# Mutating a nanobody against a HicB-like antitoxin

The target was a HicB-like antitoxin of toxin-antitoxin system domain-containing protein from unclassified Acidobacteriota.

Target sequence: MGGARTMDYPVLLTPDDNNTIRVSFPDFPEAHTFGDTTDEALVRAKDALATVIDAYIKDRRPVPRPSTRTADHLVRLPALTCSKIQLYETMRVRKVRKSDLAKLLNWHLPQVDRLIDVHHDSRLDQIEAAFSAMGKRLIFSVEDFEADSIKRALQASTRAAKATPRSRRTVRGRKAGAASTR

Starting nanobody, numbered sequentially rather than by an antibody scheme: EVQLQASGGGFVQPGGSLRLSCAASGYTVSTYDMGWFRQAPGKEREFVSAITSSSSGRTYYADSVKGRFTISRDNSKNTVYLQMNSLRAEDTATYYCAPPTKKPHLLFLGVRGFWGQGTQVTVSS

This is the structural model for those sequences.
């Protein structure tokens, strides 16, 4: 199984006659979702992928790898999700049962269940401990990907800061719930 | 427990028609998105059609079946139908209705090996 960048699943967005978008998943042909806009369709695609992958893990089946085909849209799974998938696949390939891993870590079984539950916000140190118990080391990197999107986010943050009083917290007492500022 | 019974398949000549049924028990079909997938021999599973919950009522079709297939829902019979007209040899497949999910707008047939029974449609001269 490849690194974190191999968890970018292609998705196919097909416009429909009713001004909506159908989303198909080449790596999960048994799944389909829809959206009213491209942005909504991609949000639903990410949620659908997490739901479908969770089902594969719960049924103890191999999780399909992202295909290498070129697609107009790639959905990147969060780094924590990718690490959970890799942990599960390591256990599956090495035939390490959840009970075996729990014994190695001196944990209760539900703690191991949560490590491979893609919907649970697991601690990174617990993920690292589980890999270490199986003789693996988690390695990651940070890369650039979209300079213009970062630039727009910074411009939006600068505009918001300029528009909001800086003493908001000390002045806002009971009224602090009206609006959030920095 | 949710149960789905897909039926209505059979052997038909090209240009013919069939109506598939997906009868549900354990839930109300009008409250979930429902849909059909199919798998031909030697091919991947593919989306065929969907109908969203009654509140929105939208229908969706794969390009390969658009204009020939019509999905509908009969709430009084708690059943979803797929009317297939102008059938072609390439429509030959096992057809599966997708069980409901708790995620809006997600159709998911289930993990391989855990699919329910499908209904066979064979289009041949």
């Amino acid at each position: 199984m490849g690194g974190a960048r191999t968890m970018d699943y292609p998705v196919l967005l097909t416009p429909d006659d009713n001004n909506t978008i159908r989303v198909s998943f080449p790596d999960f042909p048994e799944a389909h979702t829809f959206g009213d806009t491209t942005d909504e369709a991609l949000v639903r695609a990410k949620d659908a992928l997490a739901t479908v992958i969770d089902a594969y893990i719960k049924d103890r089946r191999p999780v399909p790898r992202p295909s290498t085909r070129t697609a107009d849209h790639l959905v990147r799974l969060p780094a924590l999700t990718c690490s959970k998938i890799q942990l599960y696949e390591t256990m599956r390939v090495r035939k390490v049962r959840k009970s075996d891993l729990a014994k190695l870590l001196n944990w209760h079984l539900p703690q191991v269940d949560r490590l491979i539950d893609v919907h649970h916000d697991s601690r990174l140190d617990q993920i690292e401990a589980a890999f270490s118990a199986m003789g693996k080391r988690l390695i990651f990197s940070v890369e650039d990907f979209e300079a213009d999107s970062i630039k727009r986010a910074l411009q939006a943050s600068t505009r918001a800061a300029k528009a909001t009083p800086r003493s908001r917290r000390t002045v806002r007492g009971r009224k602090a719930g009206a609006a959030s500022t920095r | 427990e949710v149960q789905l019974q897909a039926s209505g398949g059979g052997f038909v000549q090209p240009g013919g028609s069939l109506r598939l049924s997906c009868a549900a028990s354990g839930y109300t079909v009008s409250t979930y998105d429902m849909g059909w997938f199919r798998q031909a021999p030697g091919k991947e599973r593919e989306f065929v059609s969907a109908i969203t919950s009654s509140s929105s009522g939208r229908t969706y079709y794969a390009d390969s079946v658009k204009g020939r297939f019509t999905i509908s829902r009969d709430n009084s019979k708690n059943t979803v139908y797929l009317q297939m007209n102008s059938l072609r040899a390439e429509d030959t497949a096992t057809y599966y209705c997708a069980p409901p999910t708790k995620k809006p707008h997600l159709l998911f047939l289930g993990v391989r090996g855990f699919w329910g029974q499908g209904t066979q449609v064979t289009v041949s001269s």

All structures and binding effects here were computed and would need confirming by experiment.

## Trial 1: K103→R

The predicted verdict on K103→R, in the binder's CDR3, was strongly detrimental. The lysine had rested against target D47 and T51, forming a salt bridge with D47, whereas the variant could not be placed reliably on the target. Arginine kept the positive charge, so its broader tip may have been the difficulty.

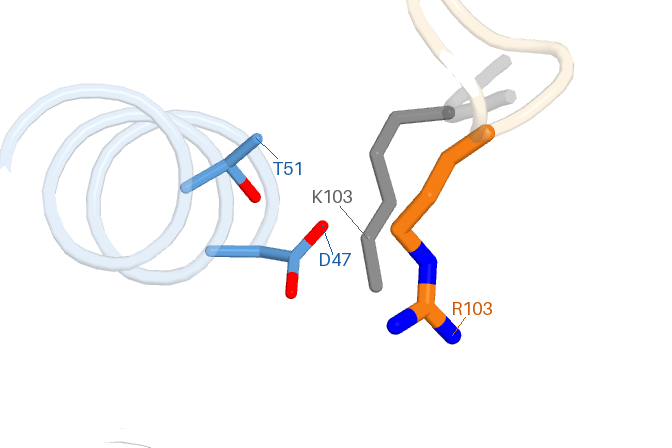
K103→R overlaid on the earlier pose, with the old side chain gray, the new one orange, and target D47 and T51 blue. Here and below, any dashes link polar atoms that lie close in one sampled model; the discussion ignores those that don't recur across predictions.

## Trial 2: R58→S

Predicted affinity fell sharply after R58→S in CDR2. The arginine had formed a salt bridge with target D36, which a short, neutral serine could not replace. No dependable binding arrangement emerged, suggesting that this charge pair helped anchor the nanobody.

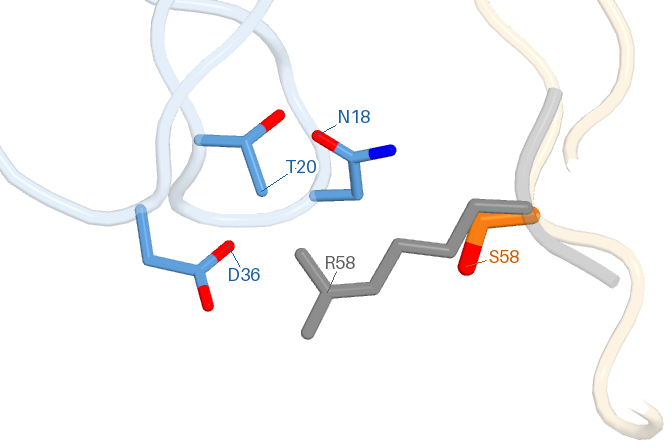
R58→S overlaid on the earlier pose, with target N18, T20 and D36.

## Trial 3: V111→Q

The CDR3 variant V111→Q underperformed the best design so far in modelled binding. Valine had nestled against target A55, Y56, D59 and R61, but glutamine kept only D59. Binder F47 gained contact with target R22 elsewhere, yet a long polar side chain seemed a poor match for the nonpolar surfaces of A55 and Y56.

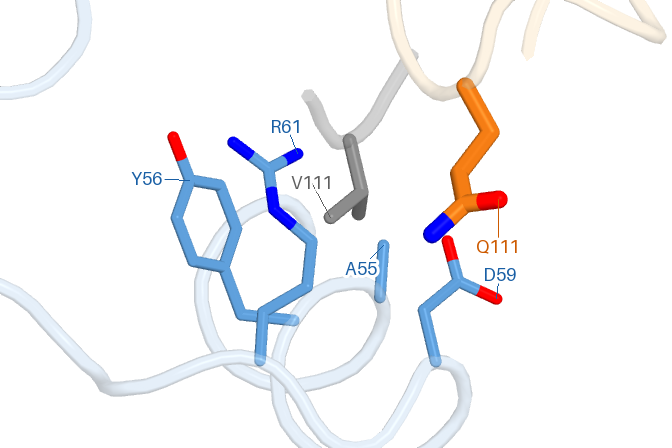
V111→Q beside target A55, Y56, D59 and R61.

## Trial 4: T59→D

The computed effect of T59→D in CDR2 was inconsequential, and threonine stayed. Its backbone had hydrogen-bonded to target N18, which aspartate only grazed. That bond apparently contributed little.

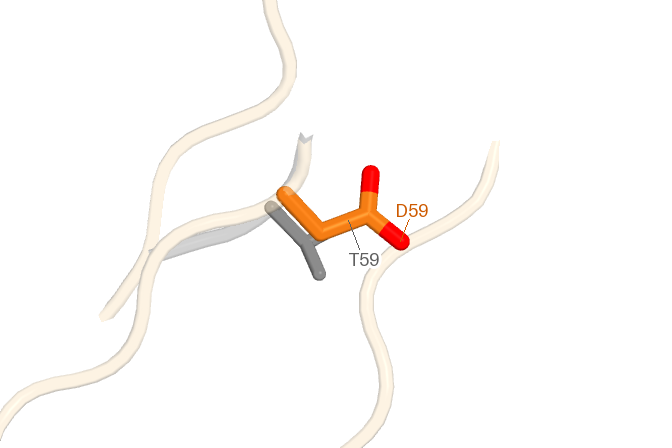
T59→D, with no target residue near enough to draw.

## Trial 5: A50→E

Expected affinity was greatly reduced after A50→E in CDR2. Alanine's methyl group had sat against target F34, and the variant yielded no trustworthy complex. Glutamate probably brought too much bulk, an unwelcome charge, or both, to the surface of that aromatic ring.

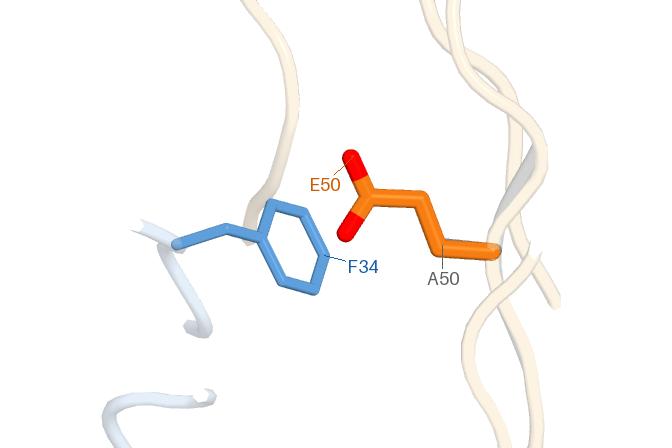
A50→E overlaid on the earlier pose, with target F34.

## Trial 6: L106→V

The CDR3 variant L106→V outperformed the starting design in predicted binding and became the best design so far. Both side chains touched A48 and T51 on a target helix, so the contact changes lay elsewhere. Binder T101 reached target T51, binder F47 met target R22, and binder Y60 hydrogen-bonded to target T20.

In exchange, target R22 lost its contact with binder Y60 and its salt bridge with binder D63, while binder F37 left target A31. The shorter valine may have let the nanobody settle differently while preserving a hydrophobic contact.

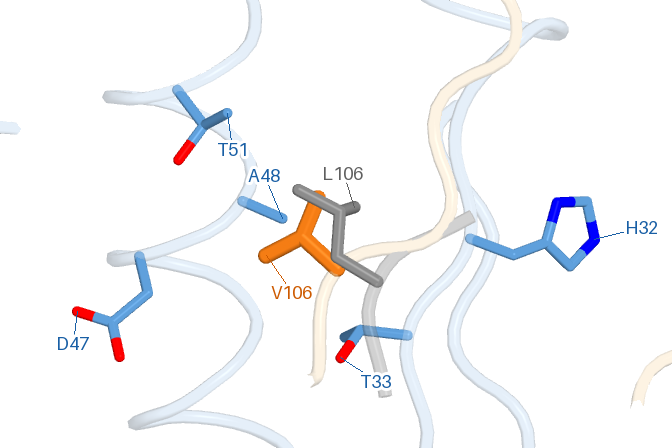
L106→V among target H32, T33, D47, A48 and T51.

## Trial 7: R112→N

On the design now carrying V106, the CDR3 mutation R112→N was predicted to make little difference and was not kept. Arginine's backbone had hydrogen-bonded to target R61, whereas asparagine merely brushed target D59 and R61. Neither that bond nor the positive charge appeared essential.

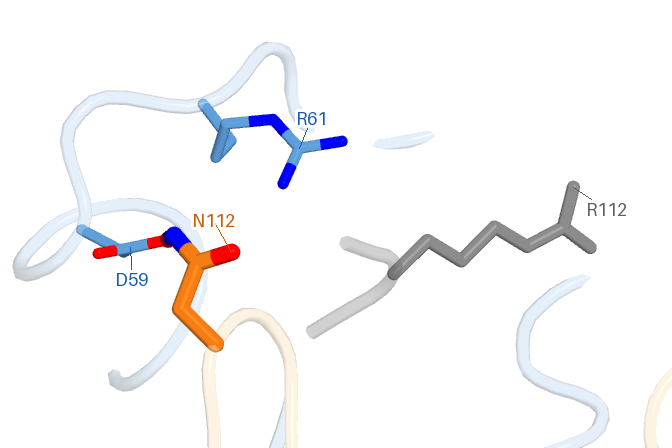
R112→N near target D59 and R61, with the old binder overlaid on the new pose.

## Trial 8: G110→S

Modelled affinity dropped steeply after G110→S in CDR3. Glycine had only skimmed target E30, and serine made similarly faint contact with target D59. Nearby, binder R112 gained contact with D59, but binder V111 lost target A55 and Y56. Glycine allows backbone shapes that other residues resist, so it may have supported the turn that positioned V111.

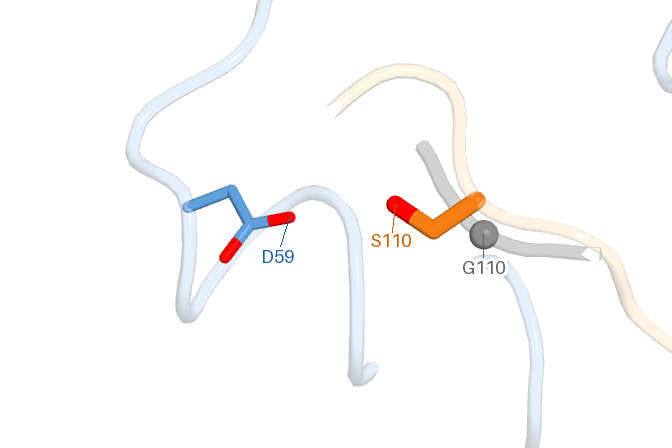
G110→S near target D59.

## Trial 9: F114→R

The CDR3 variant F114→R surpassed the best design so far in predicted binding and was carried forward with V106. Phenylalanine had leaned on target D59 and R61. Arginine stayed against D59 and added a salt bridge to it, while binder R45 gained contact with target P29. A polar partner for the aspartate apparently outweighed any repulsion from the nearby, positively charged R61.

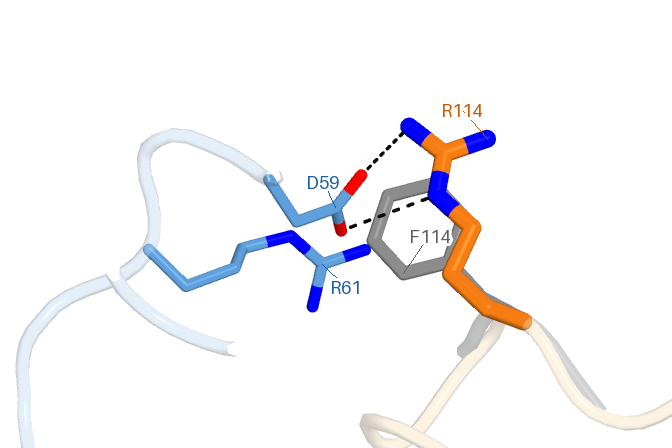
F114→R beside target D59 and R61.

## Trial 10: L109→Y

The computed verdict on L109→Y in CDR3 was detrimental. Tyrosine preserved leucine's backbone-to-backbone hydrogen bond with target E30, pressed against target E30 and H32, and added hydrogen bonds to H32 and the backbone of target P29. Binder K102 also gained a salt bridge with target D54, and binder F108 reached target Y56.

However, the binder's framework lost packing: F37 against target E30, and R45 against target P29 and E30. The large ring may have displaced contacts worth more than those it added.

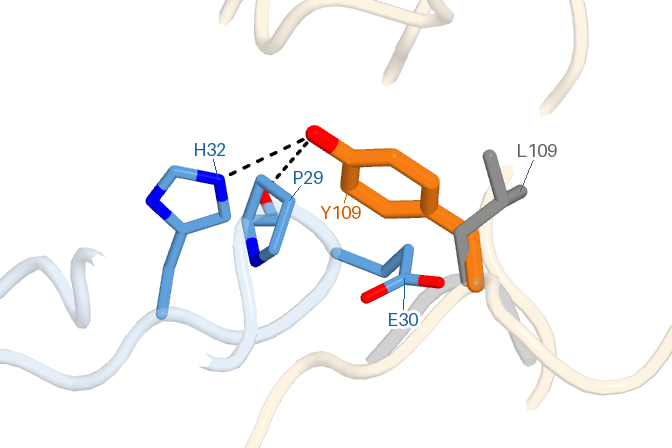
L109→Y beside target P29, E30 and H32.

## Trial 11: V111→A

Predicted affinity was reduced after V111→A in CDR3. Valine had covered target A55, Y56 and R61, while alanine reached only R61. Contacts elsewhere shifted both ways: binder K102 paired with target D54, for example, but binder T101 left target T51. As with glutamine, the setback accompanied the loss of A55 and Y56, suggesting that this patch needed valine's nonpolar bulk.

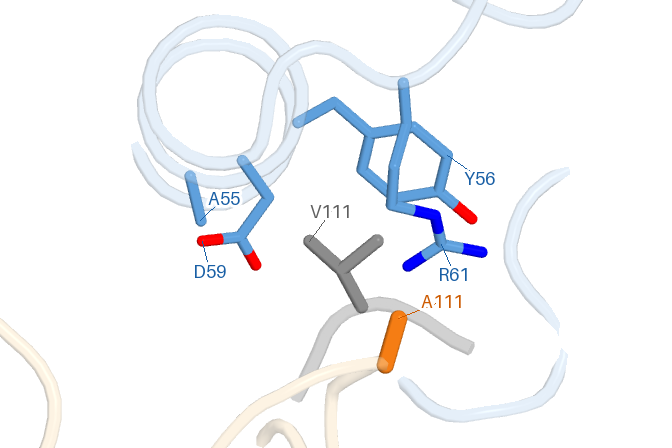
V111→A beside target A55, Y56, D59 and R61.

## Trial 12: L109→K

The CDR3 variant L109→K fell far short of the best design so far in modelled binding. Leucine's backbone had bonded to that of target E30, and lysine might have seemed a natural partner for this acidic residue. Yet no reliable complex emerged, leaving no new contacts to explain the result.

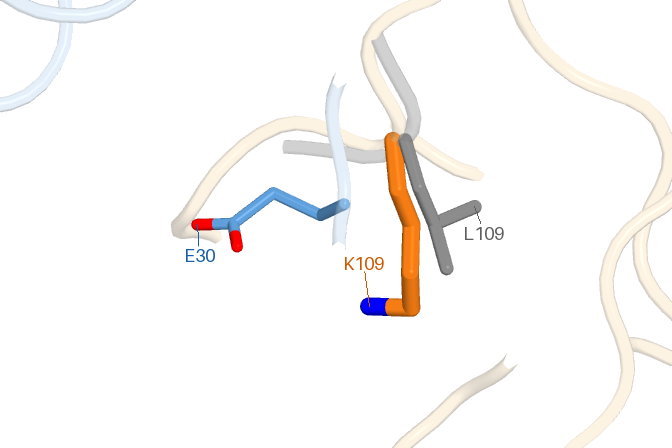
L109→K near target E30.

## Trial 13: R114→K

The predicted effect of R114→K in CDR3 was negligible, so arginine remained. Lysine kept both the packing and the salt bridge with target D59. It also avoided arginine's close approach to the like charge of target R61, without evident benefit.

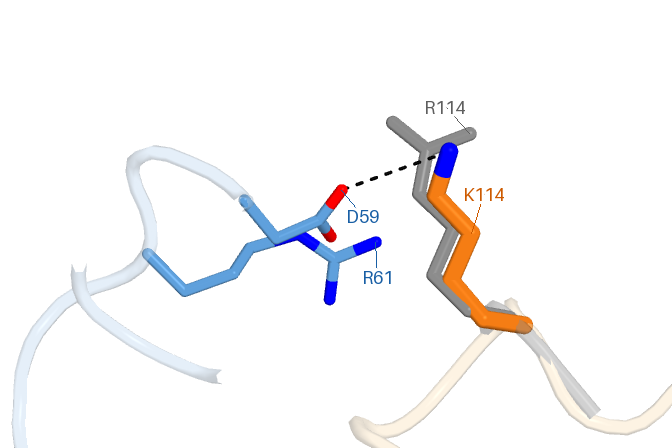
R114→K beside target D59 and R61.

## Trial 14: L107→F

Computed affinity was much lower after L107→F in CDR3. Leucine had fitted against target H32 and F34 while its backbone hydrogen-bonded to that of H32. The variant's placement was uncertain, but a larger, rigid ring may have crowded this site and disturbed the backbone pairing.

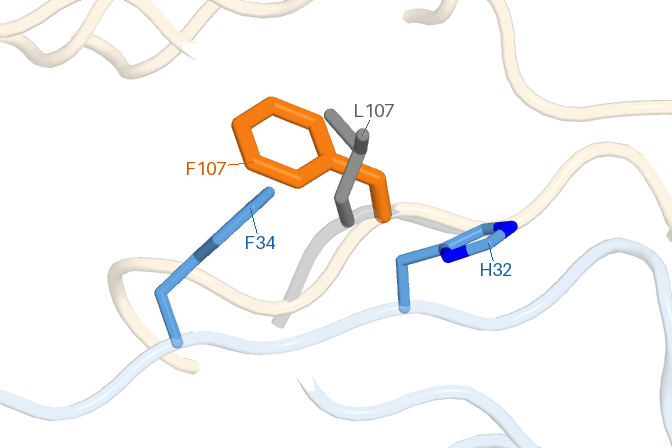
L107→F near target H32 and F34.

## Trial 15: R114→N

The R114→N variant roughly matched the best design so far in expected binding and was not adopted. Asparagine replaced the salt bridge to target D59 with a hydrogen bond. Since arginine, lysine and asparagine fared alike, the earlier gain over phenylalanine probably reflected a polar interaction with D59 that did not require a charge.

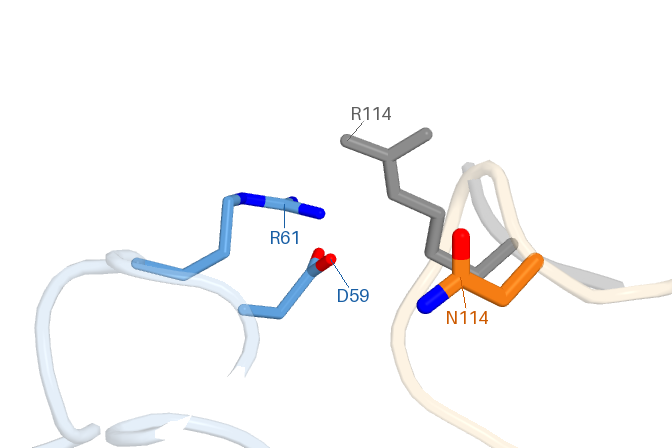
R114→N beside target D59 and R61.

## Trial 16: H105→P

The modelled verdict on H105→P in CDR3 was severely detrimental. Histidine had lain against target R44 and D47, hydrogen-bonding to D47 and, through its backbone, to target T33. The variant found no convincing position. Proline lacks both a polar side chain and a backbone amide hydrogen, and it restricts loop shape, so several interactions could have failed together.

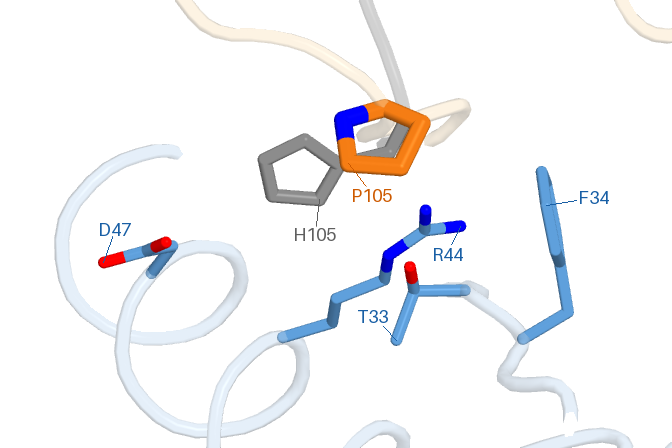
H105→P among target T33, F34, R44 and D47.

## Trial 17: F108→W

Predicted affinity declined after F108→W in CDR3. Tryptophan retained phenylalanine's contacts with target E30, A31, V52 and A55 and added Y56. However, binder T101 and V106 both lost target T51, suggesting that making room for the larger ring shifted other parts of the loop off the helix.

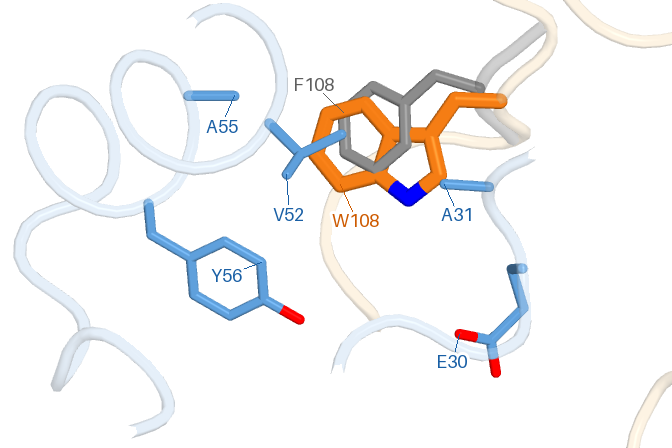
F108→W among target E30, A31, V52, A55 and Y56.

## The resulting design

The best design overall carried L106→V and F114→R. It was predicted to bind better than the starting nanobody, and its interface was modelled with confidence.

Final sequence: EVQLQASGGGFVQPGGSLRLSCAASGYTVSTYDMGWFRQAPGKEREFVSAITSSSSGRTYYADSVKGRFTISRDNSKNTVYLQMNSLRAEDTATYYCAPPTKKPHVLFLGVRGRWGQGTQVTVSS

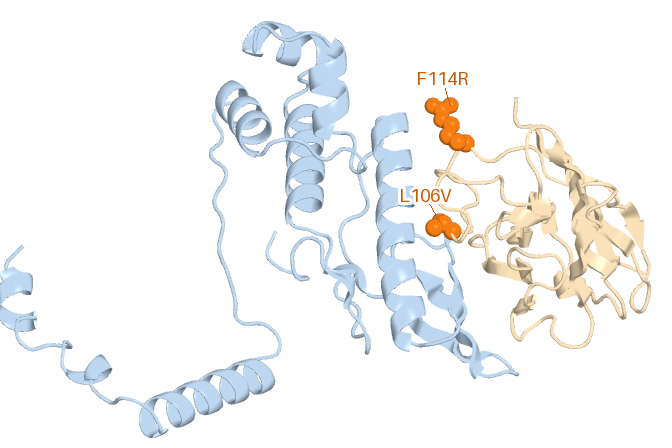
The final complex, with the target pale blue, the binder pale orange, and the side chains from L106→V and F114→R as orange spheres.

## What this target wanted from a binder

The predictions favored a closely fitted, largely hydrophobic CDR3: V106 against target A48 and T51, L107 against target H32 and F34, F108 against target A31, V52 and A55, and V111 against target A55 and Y56. They also favored keeping binder H105, L107 and L109, whose backbones bonded to target T33, H32 and E30, along with the binder's flexible G110.

Around that core, they favored a small residue at binder position 50 facing target F34, arginine at binder 58 for target D36, and a hydrogen-bond donor, charged or neutral, at binder 114 for target D59. Lysine was preferred to arginine at binder 103, although it was not among the final contacts. The binder's framework residues F37, R45, F47, Y60 and K66 also met the target but went untested, while its positions 59 and 112 tolerated the mutations tried.

Within the binder, the predictions argued against larger rings at 107 to 109, glutamate at 50, lysine at 109, proline at 105, serine at 110, and a smaller or polar side chain at 111. Extra contacts at one position were no assurance of better predicted binding when other parts of the interface lost theirs.